# Reading a minibinder's interface with a family 25 glycosyltransferase

How do you cover a surface that is both greasy and charged? The helical site on this glycosyltransferase family 25 protein from Rhodobacterales mixes aromatic and aliphatic side chains, which favor burial, with arginines, which are costly to strip of water. Every structure and outcome here is computed, not measured.

Target sequence: MKAAVGASNDARRLCSNPWLGYAIPKDKGAARVQDWPVYVINMDSNETRLARVGAELDGAGVAWTRLPAVNGRALSEGELARVYDVRANRRYARHDLVAPEIGCYLSHIKAAEWLLESGAEAAVVLEDDLRITGDFAATLSALQDDLQKRPAAWDMVKLFSFKPVRLDQAQAIGLGFTLGRPDRVPSTTLGYVLTRAGAEKILAKVPPIFRPVDEDHKHFWEFDLRVAMIAPQTIAIGAQETSDGTVGDSRKKMAQKDPIWIRLWRFGRYRVNYRLHLARARAKGL

Starting minibinder, 65 residues: MTPIAEEFLRLAREFLASPSKETFRRTVVALNQVDPEDFELDEDDFSTAARFFALALEKEEEGFN

Structure prediction before any mutation:
């Protein structure tokens, strides 16, 4: 029996047509055109947020897996000493990390580890306070096609920014999307795509950590990480009331305590390094 | 002040006098070796660092070409 009758697949699909495509890729030994794992980072205590984001993803026809978040407040002193480099933090970071920031970083490390164990070419990493604002399935399809065509072009694609960014060397990648290098890597980890190469680069450097995870993405040259951004955005943050709690207040207080020349130094060093390494990437055609 | 911080300031002044891709790159390499705690209390030295950052960002945007 010709069970592998090509494009009309088994119906694990959530779109209007059940299983268009199930018969194709696995039987052919095809390249990695299959859907990437989609991990949703979620704390056990946030069942309501998981249910909400799950319904959003289900409605978009995007299969997903819950990734249990690391509770930073539950780490022992010995565990903290192994994962958090306080000396590097004091020397290079803008503020001391609080337990939730450490837990958040470790959850993203877990996502990179899960990707490497999965055998997939890339993974989508999402936080549980997202809202879908456009055709997110098309976003993922366009990125999958682009990675196949250009397997070394990027290590990470940021899916959301609070503020507009300019894309350097932007190029159309299909389905109405544009991909380019941002002039400023976004400050959030709400959603991004990570390749195996990106996961390997990150895990070669962390743990231990000394900066928040999104700050480390902004220091892409320290990880040899090729960070891109896609436009238009098809996700956004959903729950504003939870975005600036105790962590935001702690950061503001610490920044106000540093002498002005220390703040100037850190900002200036970051900006000139960013511009240097963006210019180097530009010269290489990346 | 440490020898590393003195080297950064020397290179920053060289860049300010004659901006180029080479003096920019050398200054950034030195900058990355300086510990913020090594860079202590001289107003002229902070002015030099501030001017380096401002000019470097202007020239990077325009290109050193």
């Amino acid at each position: 029996m010709k069970a592998a009758v090509g494009a009309s697949n088994d119906a694990r699909r959530l779109c209007s047509n059940p299983w268009l495509g199930y018969a194709i890729p696995k039987d052919k030994g095809a390249a990695r055109v299959q859907d990437w794992p989609v991990y949703v980072i979620n704390m056990d205590s946030n069942e309501t947020r998981l249910a909400r984001v799950g319904a959003e993803l289900d409605g978009a026809g995007v299969a997903w897996t819950r990734l249990p978040a690391v509770n930073g407040r539950a780490l022992s002193e010995g565990e903290l000493a192994r994962v958090y480099d306080v000396r590097a933090n004091r020397r290079y970071a803008r503020h001391d990390l609080v337990a939730p920031e450490i837990g958040c970083y470790l959850s993203h490390i877990k996502a990179a580890e899960w990707l490497l164990e999965s055998g997939a070419e890339a993974a989508v990493v999402l936080e549980d306070d997202l809202r879908i604002t456009g055709d997110f399935a098309a976003t993922l399809s366009a990125l999958q096609d682009d990675l196949q065509k250009r397997p070394a072009a990027w290590d990470m694609v940021k899916l959301f920014s609070f503020k507009p960014v300019r894309l350097d060397q932007a190029q159309a990648i299909g389905l109405g999307f544009t991909l380019g290098r941002p002039d400023r890597v976004p400050s959030t980890t709400l959603g991004y795509v990570l390749t195996r190469a990106g996961a390997e680069k990150i895990l070669a450097k962390v743990p231990p950590i000394f900066r928040p995870v999104d700050e480390d993405h902004k220091h892409f040259w320290e990880f040899d990480l090729r960070v891109a951004m896609i436009a238009p955005q098809t996700i956004a943050i959903g729950a504003q009331e939870t975005s600036d709690g105790t962590v935001g207040d702690s950061r503001k207080k610490m920044a106000q305590k540093d002498p002005i020349w220390i703040r100037l130094w850190r900002f200036g060093r970051y900006r000139v390094n960013y511009r240097l390494h963006l210019a180097r990437a530009r010269a290489k055609g990346l | 002040m440490t020898p590393i911080a003195e080297e950064f300031l020397r290179l920053a002044r060289e860049f300010l006098a004659s901006p180029s891709k080479e003096t920019f790159r050398r200054t950034v390499v030195a900058l990355n070796q300086v510990d913020p705690e090594d860079f202590e209390l001289d107003e002229d030295d902070f002015s030099t660092a501030a001017r380096f950052f401002a000019l470097a960002l202007e020239k990077e945007e325009e290109g050193f070409n």

Each trial modifies the incumbent, the best design so far, and is compared with it.

## Trial 1: N32Q/L57F

In what direction, if any, would N32Q/L57F move binding?

Prediction: Downward. The binder's helix 2 receives a longer amide and helix 3 an aromatic ring. Neither the start nor the variant docks reliably, so contacts cannot explain the result. The start remains the incumbent.

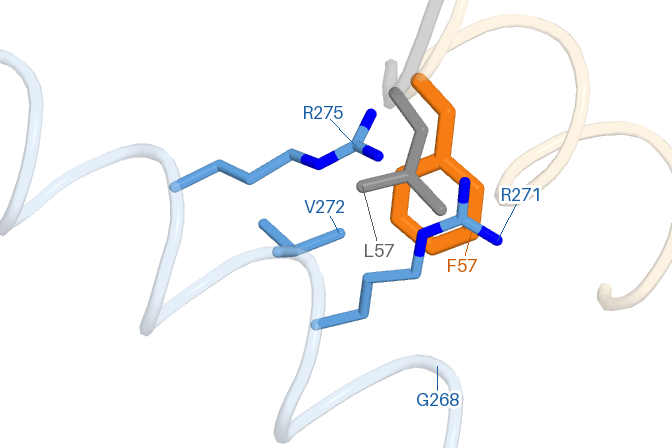
L57F with target Gly268, Arg271, Val272 and Arg275, showing the old side chain in gray, the new in orange and target residues in blue. Throughout, dashed lines are the polar contacts of just the one model drawn; some don't hold up in repeat predictions, and the text doesn't count them.

## Trial 2: P36D/L57K

How would you describe the impact of P36D/L57K on binding?

Prediction: Negative, most likely. Charged residues replace a loop proline and a helix 3 leucine in the binder. Its placement is still uncertain, leaving the cause open, and both substitutions are dropped.

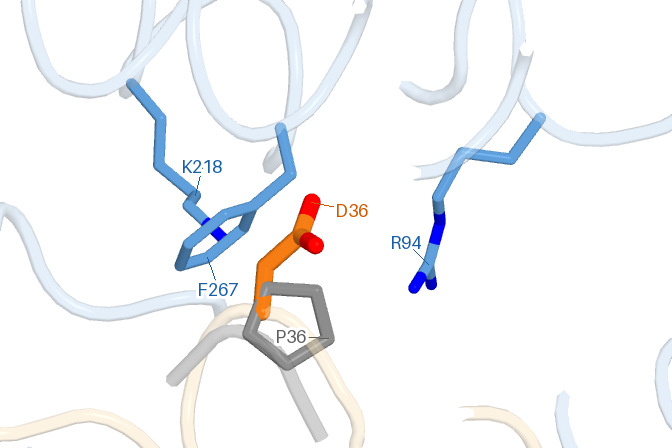
P36D with target Arg94, Lys218 and Phe267, the old binder overlaid on the new pose.

## Trial 3: F8I

Quick check on F8I: gain, loss, or wash?

Prediction: Loss. Isoleucine is smaller than phenylalanine and may support the binder's helix 1 less well, though there is no dependable pose to judge from. Phe8 stays.

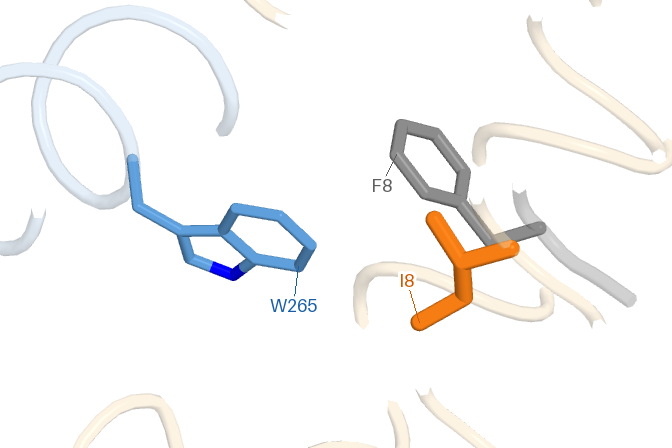
F8I with target Trp265.

## Trial 4: L41P

Which way, if at all, would L41P move binding?

Prediction: Upward. The binder now takes a well-defined position, with its loop residue Pro41 against target Trp261. Proline restricts the backbone and may shape the loop to fit the indole ring. L41P is carried forward.

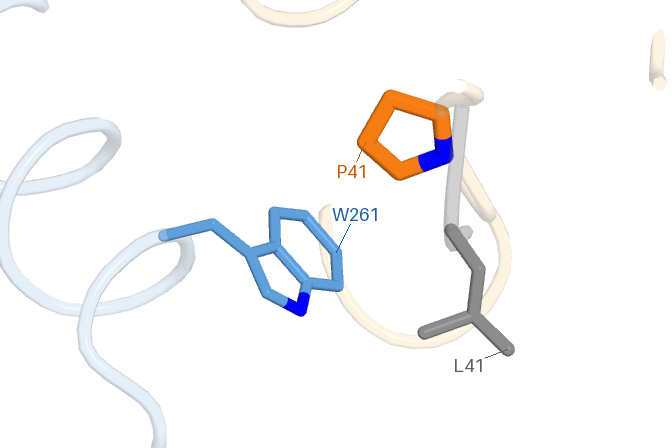
L41P with target Trp261.

## Trial 5: Q33E/P36D/P41M

What impact would Q33E/P36D/P41M have on binding?

Prediction: Strongly negative, most likely. In the incumbent, Gln33 of helix 2 grazes target Arg91, while loop residues Pro36 and Pro41 rest on target Trp265 and Trp261, respectively. The variant no longer docks convincingly. Losing both prolines plausibly loosens the loop, but no single substitution can be blamed. The incumbent stands.

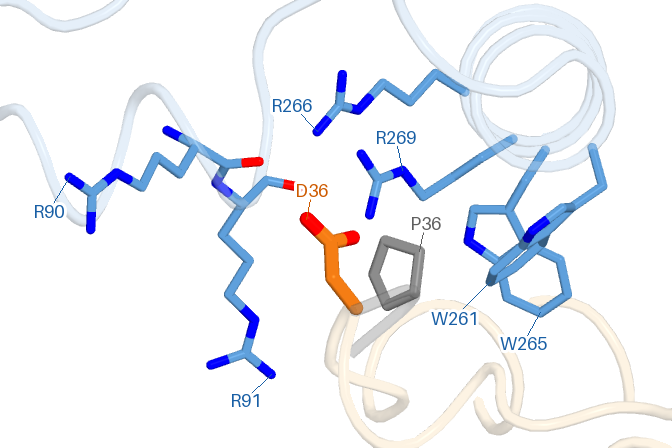
P36D with target residues including Trp261, Trp265 and Arg266, the variant overlaid on the earlier design's pose.

## Trial 6: L31M

Is L31M a gain, a loss, or a wash?

Prediction: Gain. Binder Leu31, in helix 2, lies against target Trp265 and Arg269. Methionine keeps both and reaches Val272, probably because its chain is longer and more flexible. Elsewhere, binder Ala50 meets target Leu264, and binder Arg25 is no longer near the like charge of target Arg280, although some packing on target Leu276 and Arg91 goes. L31M is kept.

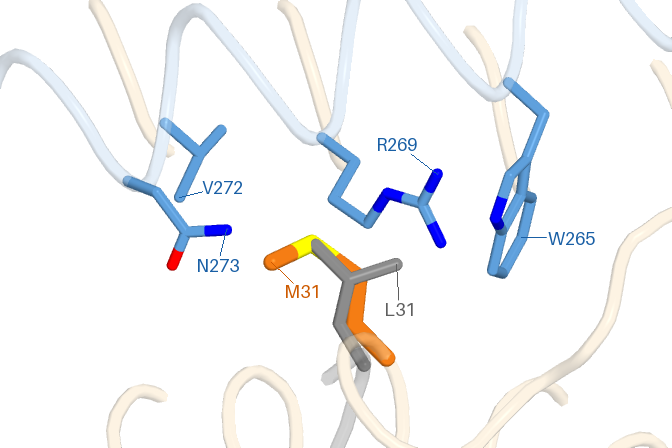
L31M with target Trp265, Arg269, Val272 and Asn273.

## Trial 7: N32K/L57G/E60Y

In what direction, if any, would N32K/L57G/E60Y shift binding?

Prediction: Sharply downward. In helix 2, lysine forfeits Asn32's hydrogen bond to target Asn273. In helix 3, Leu57 covers target Arg271, Val272 and Arg275, whereas glycine only skims Arg275. Tyrosine exchanges Glu60's salt bridge to Arg275 for contact with target Leu276 and Ala279. Any of these losses could contribute, and the incumbent holds.

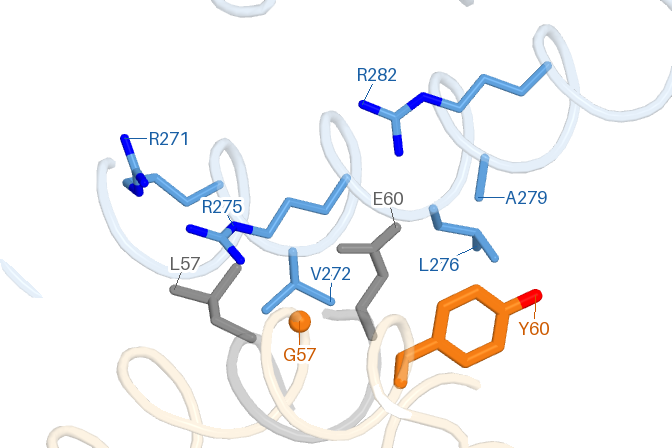
E60Y and L57G with target residues including Arg271, Val272, Arg275, Leu276 and Ala279.

## Trial 8: F46I/L57F

How would you describe the effect of F46I/L57F?

Prediction: Negligible, most likely. Both sit in the binder's helix 3. Ile46 keeps target Trp261 but releases Ile260 and Leu264, while Phe57 keeps target Arg271 and Arg275 but releases Val272. The replacements remain hydrophobic, which may preserve enough packing. Neither is adopted here.

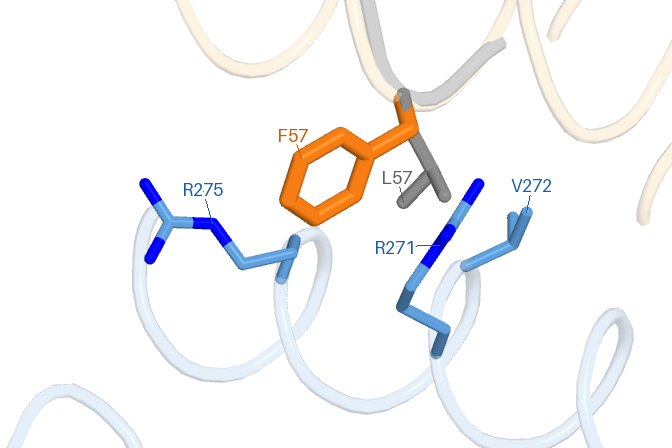
L57F with target Arg271, Val272 and Arg275.

## Trial 9: M31Q

Quick check on M31Q: gain, loss, or wash?

Prediction: A large loss. Binder Met31 nestles among target Trp265, Arg269 and Val272, and with glutamine the pose becomes uncertain. The side chains are similar in length, suggesting that the trouble is burying a polar amide. Met31 stays.

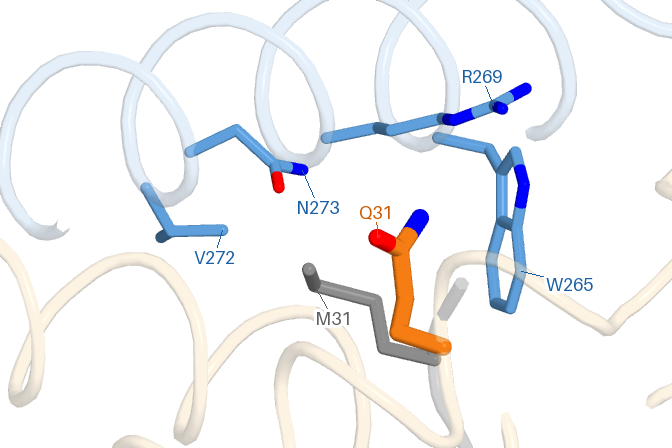
M31Q with target Trp265, Arg269, Val272 and Asn273.

## Trial 10: V34A/E61D

Which way, if at all, would V34A/E61D move binding?

Prediction: Upward. In the binder's loop, Ala34 retains valine's contact with target Trp265 and adds a backbone hydrogen bond to Arg269, perhaps because a smaller side chain allows a closer approach. In helix 3, Asp61 preserves the salt bridge to target Arg275. Binder Asp35 also gains a salt bridge with target Arg91, as binder Glu37 loses one with target Arg266. Both substitutions are kept, their separate effects unresolved.

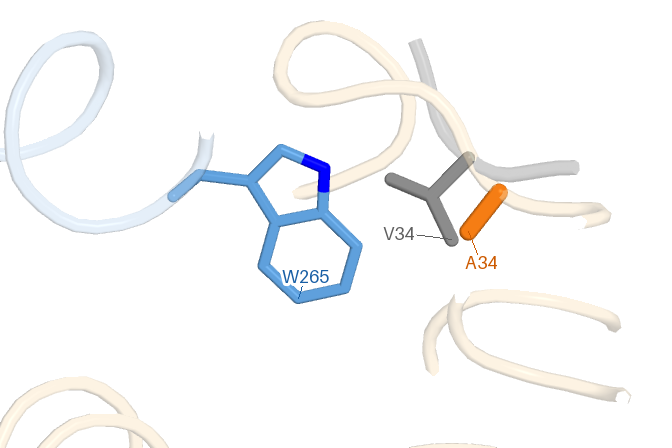
V34A with target Trp265.

## Trial 11: F46I

What impact would F46I have on its own?

Prediction: Negligible, most likely. Binder Ile46 again touches Trp261 without reaching target Ile260 or Leu264, while the backbone of binder Gln33 gains a hydrogen bond to target Arg91. The ring's extra reach seems dispensable. The incumbent is unchanged.

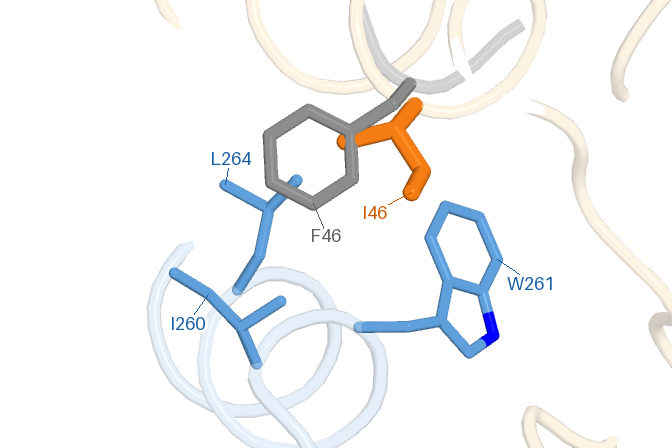
F46I with target Ile260, Trp261 and Leu264.

## Trial 12: D35E/F46I/A49I

Is D35E/F46I/A49I a gain, a loss, or a wash?

Prediction: Gain. The longer Glu35 in the binder's loop lies along target Arg91 and Tyr92 and shifts its salt bridge from Arg91 to Arg269, while binder Glu37 pairs with Arg91. In helix 3, Ile49 spans target Trp261 and Trp265, where alanine meets only Trp261. Ile46 again retains just Trp261, and other losses include binder Pro36's backbone hydrogen bond to that residue.

Since F46I alone changes little, better charge pairing, fuller tryptophan coverage or both may explain the result. All three substitutions are carried forward.

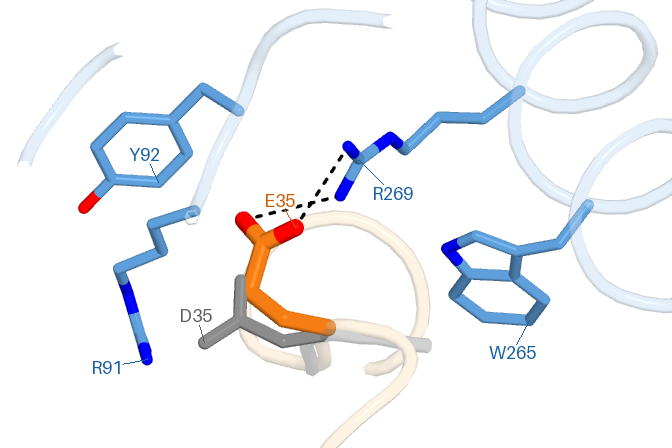
D35E with target Arg91, Tyr92, Trp265 and Arg269.

## Trial 13: F53V/N65E

In what direction, if any, would F53V/N65E move binding?

Prediction: Steeply downward. Binder Phe53, in helix 3, spreads over target Leu264, Trp265, Gly268 and Arg269, while valine reaches only Gly268. Glycine likely leaves a hollow that a ring fills better. At the binder's C-terminus, glutamate loses Asn65's hydrogen bond to the target's Arg275 backbone and its packing against Leu276 and Ala279. Either substitution could be responsible, and neither is kept.

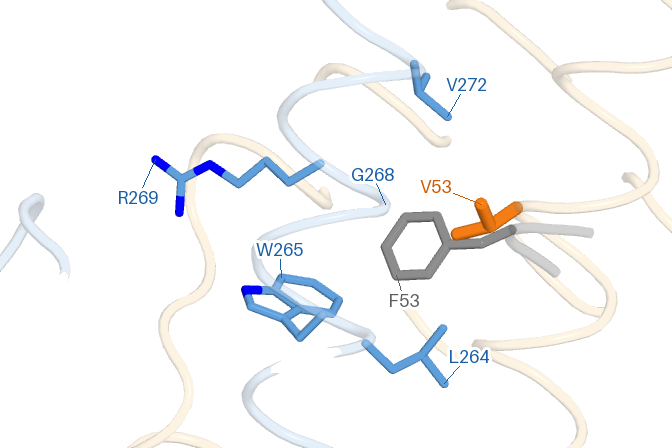
F53V with target Leu264, Trp265, Gly268, Arg269 and Val272.

## Trial 14: F8P/N32V/D61L

How would you describe the impact of F8P/N32V/D61L?

Prediction: Severely negative, most likely. The incumbent's Phe8 touches target Trp265, its Asn32 hydrogen-bonds to Asn273, and its Asp61 pairs with Arg275. The variant cannot be placed reliably. Proline may disrupt helix 1, and the nonpolar side chains in helices 2 and 3 cannot make those polar bonds, but these effects are not separated. The incumbent stays.

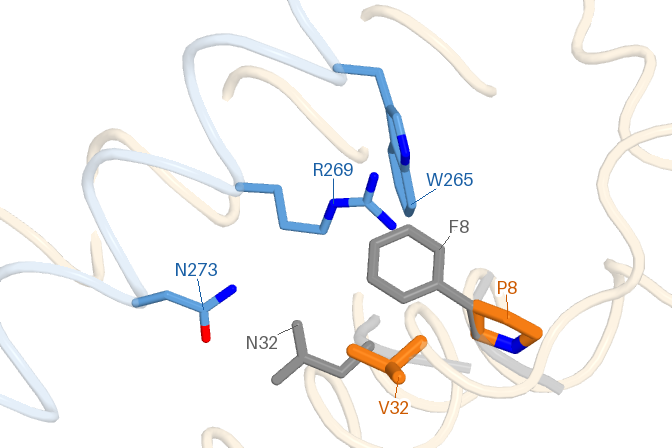
N32V and F8P with target Trp265, Arg269 and Asn273, the variant overlaid on the earlier design's pose.

## What this target wants

The best design comes from trial 12. It carries L31M/V34A/D35E/L41P/F46I/A49I/E61D and is predicted to bind far better than the start, with a confidently modelled interface.

Final sequence: MTPIAEEFLRLAREFLASPSKETFRRTVVAMNQAEPEDFEPDEDDISTIARFFALALEKEDEGFN

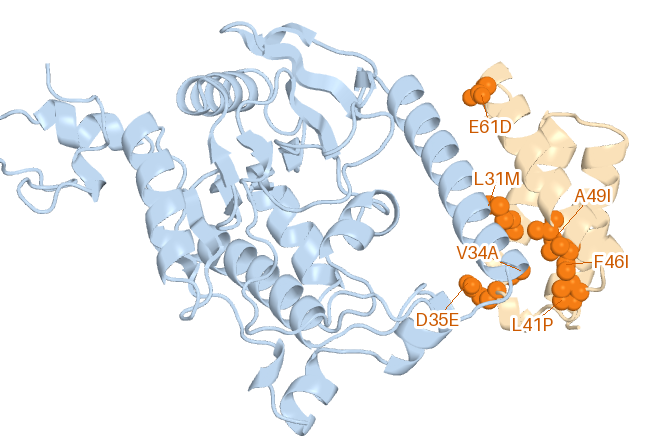
The whole final complex, with the target in pale blue, the binder in pale orange and side chains that differ from the start as orange spheres.

The predictions favor a nonpolar cover over target Trp261 and Trp265, supplied by binder Phe8, Ala34, Pro36, Phe39, Pro41 and Ile49, with either phenylalanine or isoleucine at position 46. Single substitutions support phenylalanine at binder position 8, proline at 41 and a long, flexible hydrophobe at 31. Evidence for a ring at 53, over target Gly268, and a sizeable hydrophobe at 57 comes only from combined changes.

Around this core, they favor binder acids at 35, 37 and 61, facing target Arg269, Arg91 and Arg275, respectively, along with hydrogen bonds from binder Asn32, Asn65 and the Ala34 backbone. They argue against a polar amide at 31, and against combinations that remove the loop prolines, shrink the side chains at 53 or 57, or put proline in a helix while stripping away polar partners.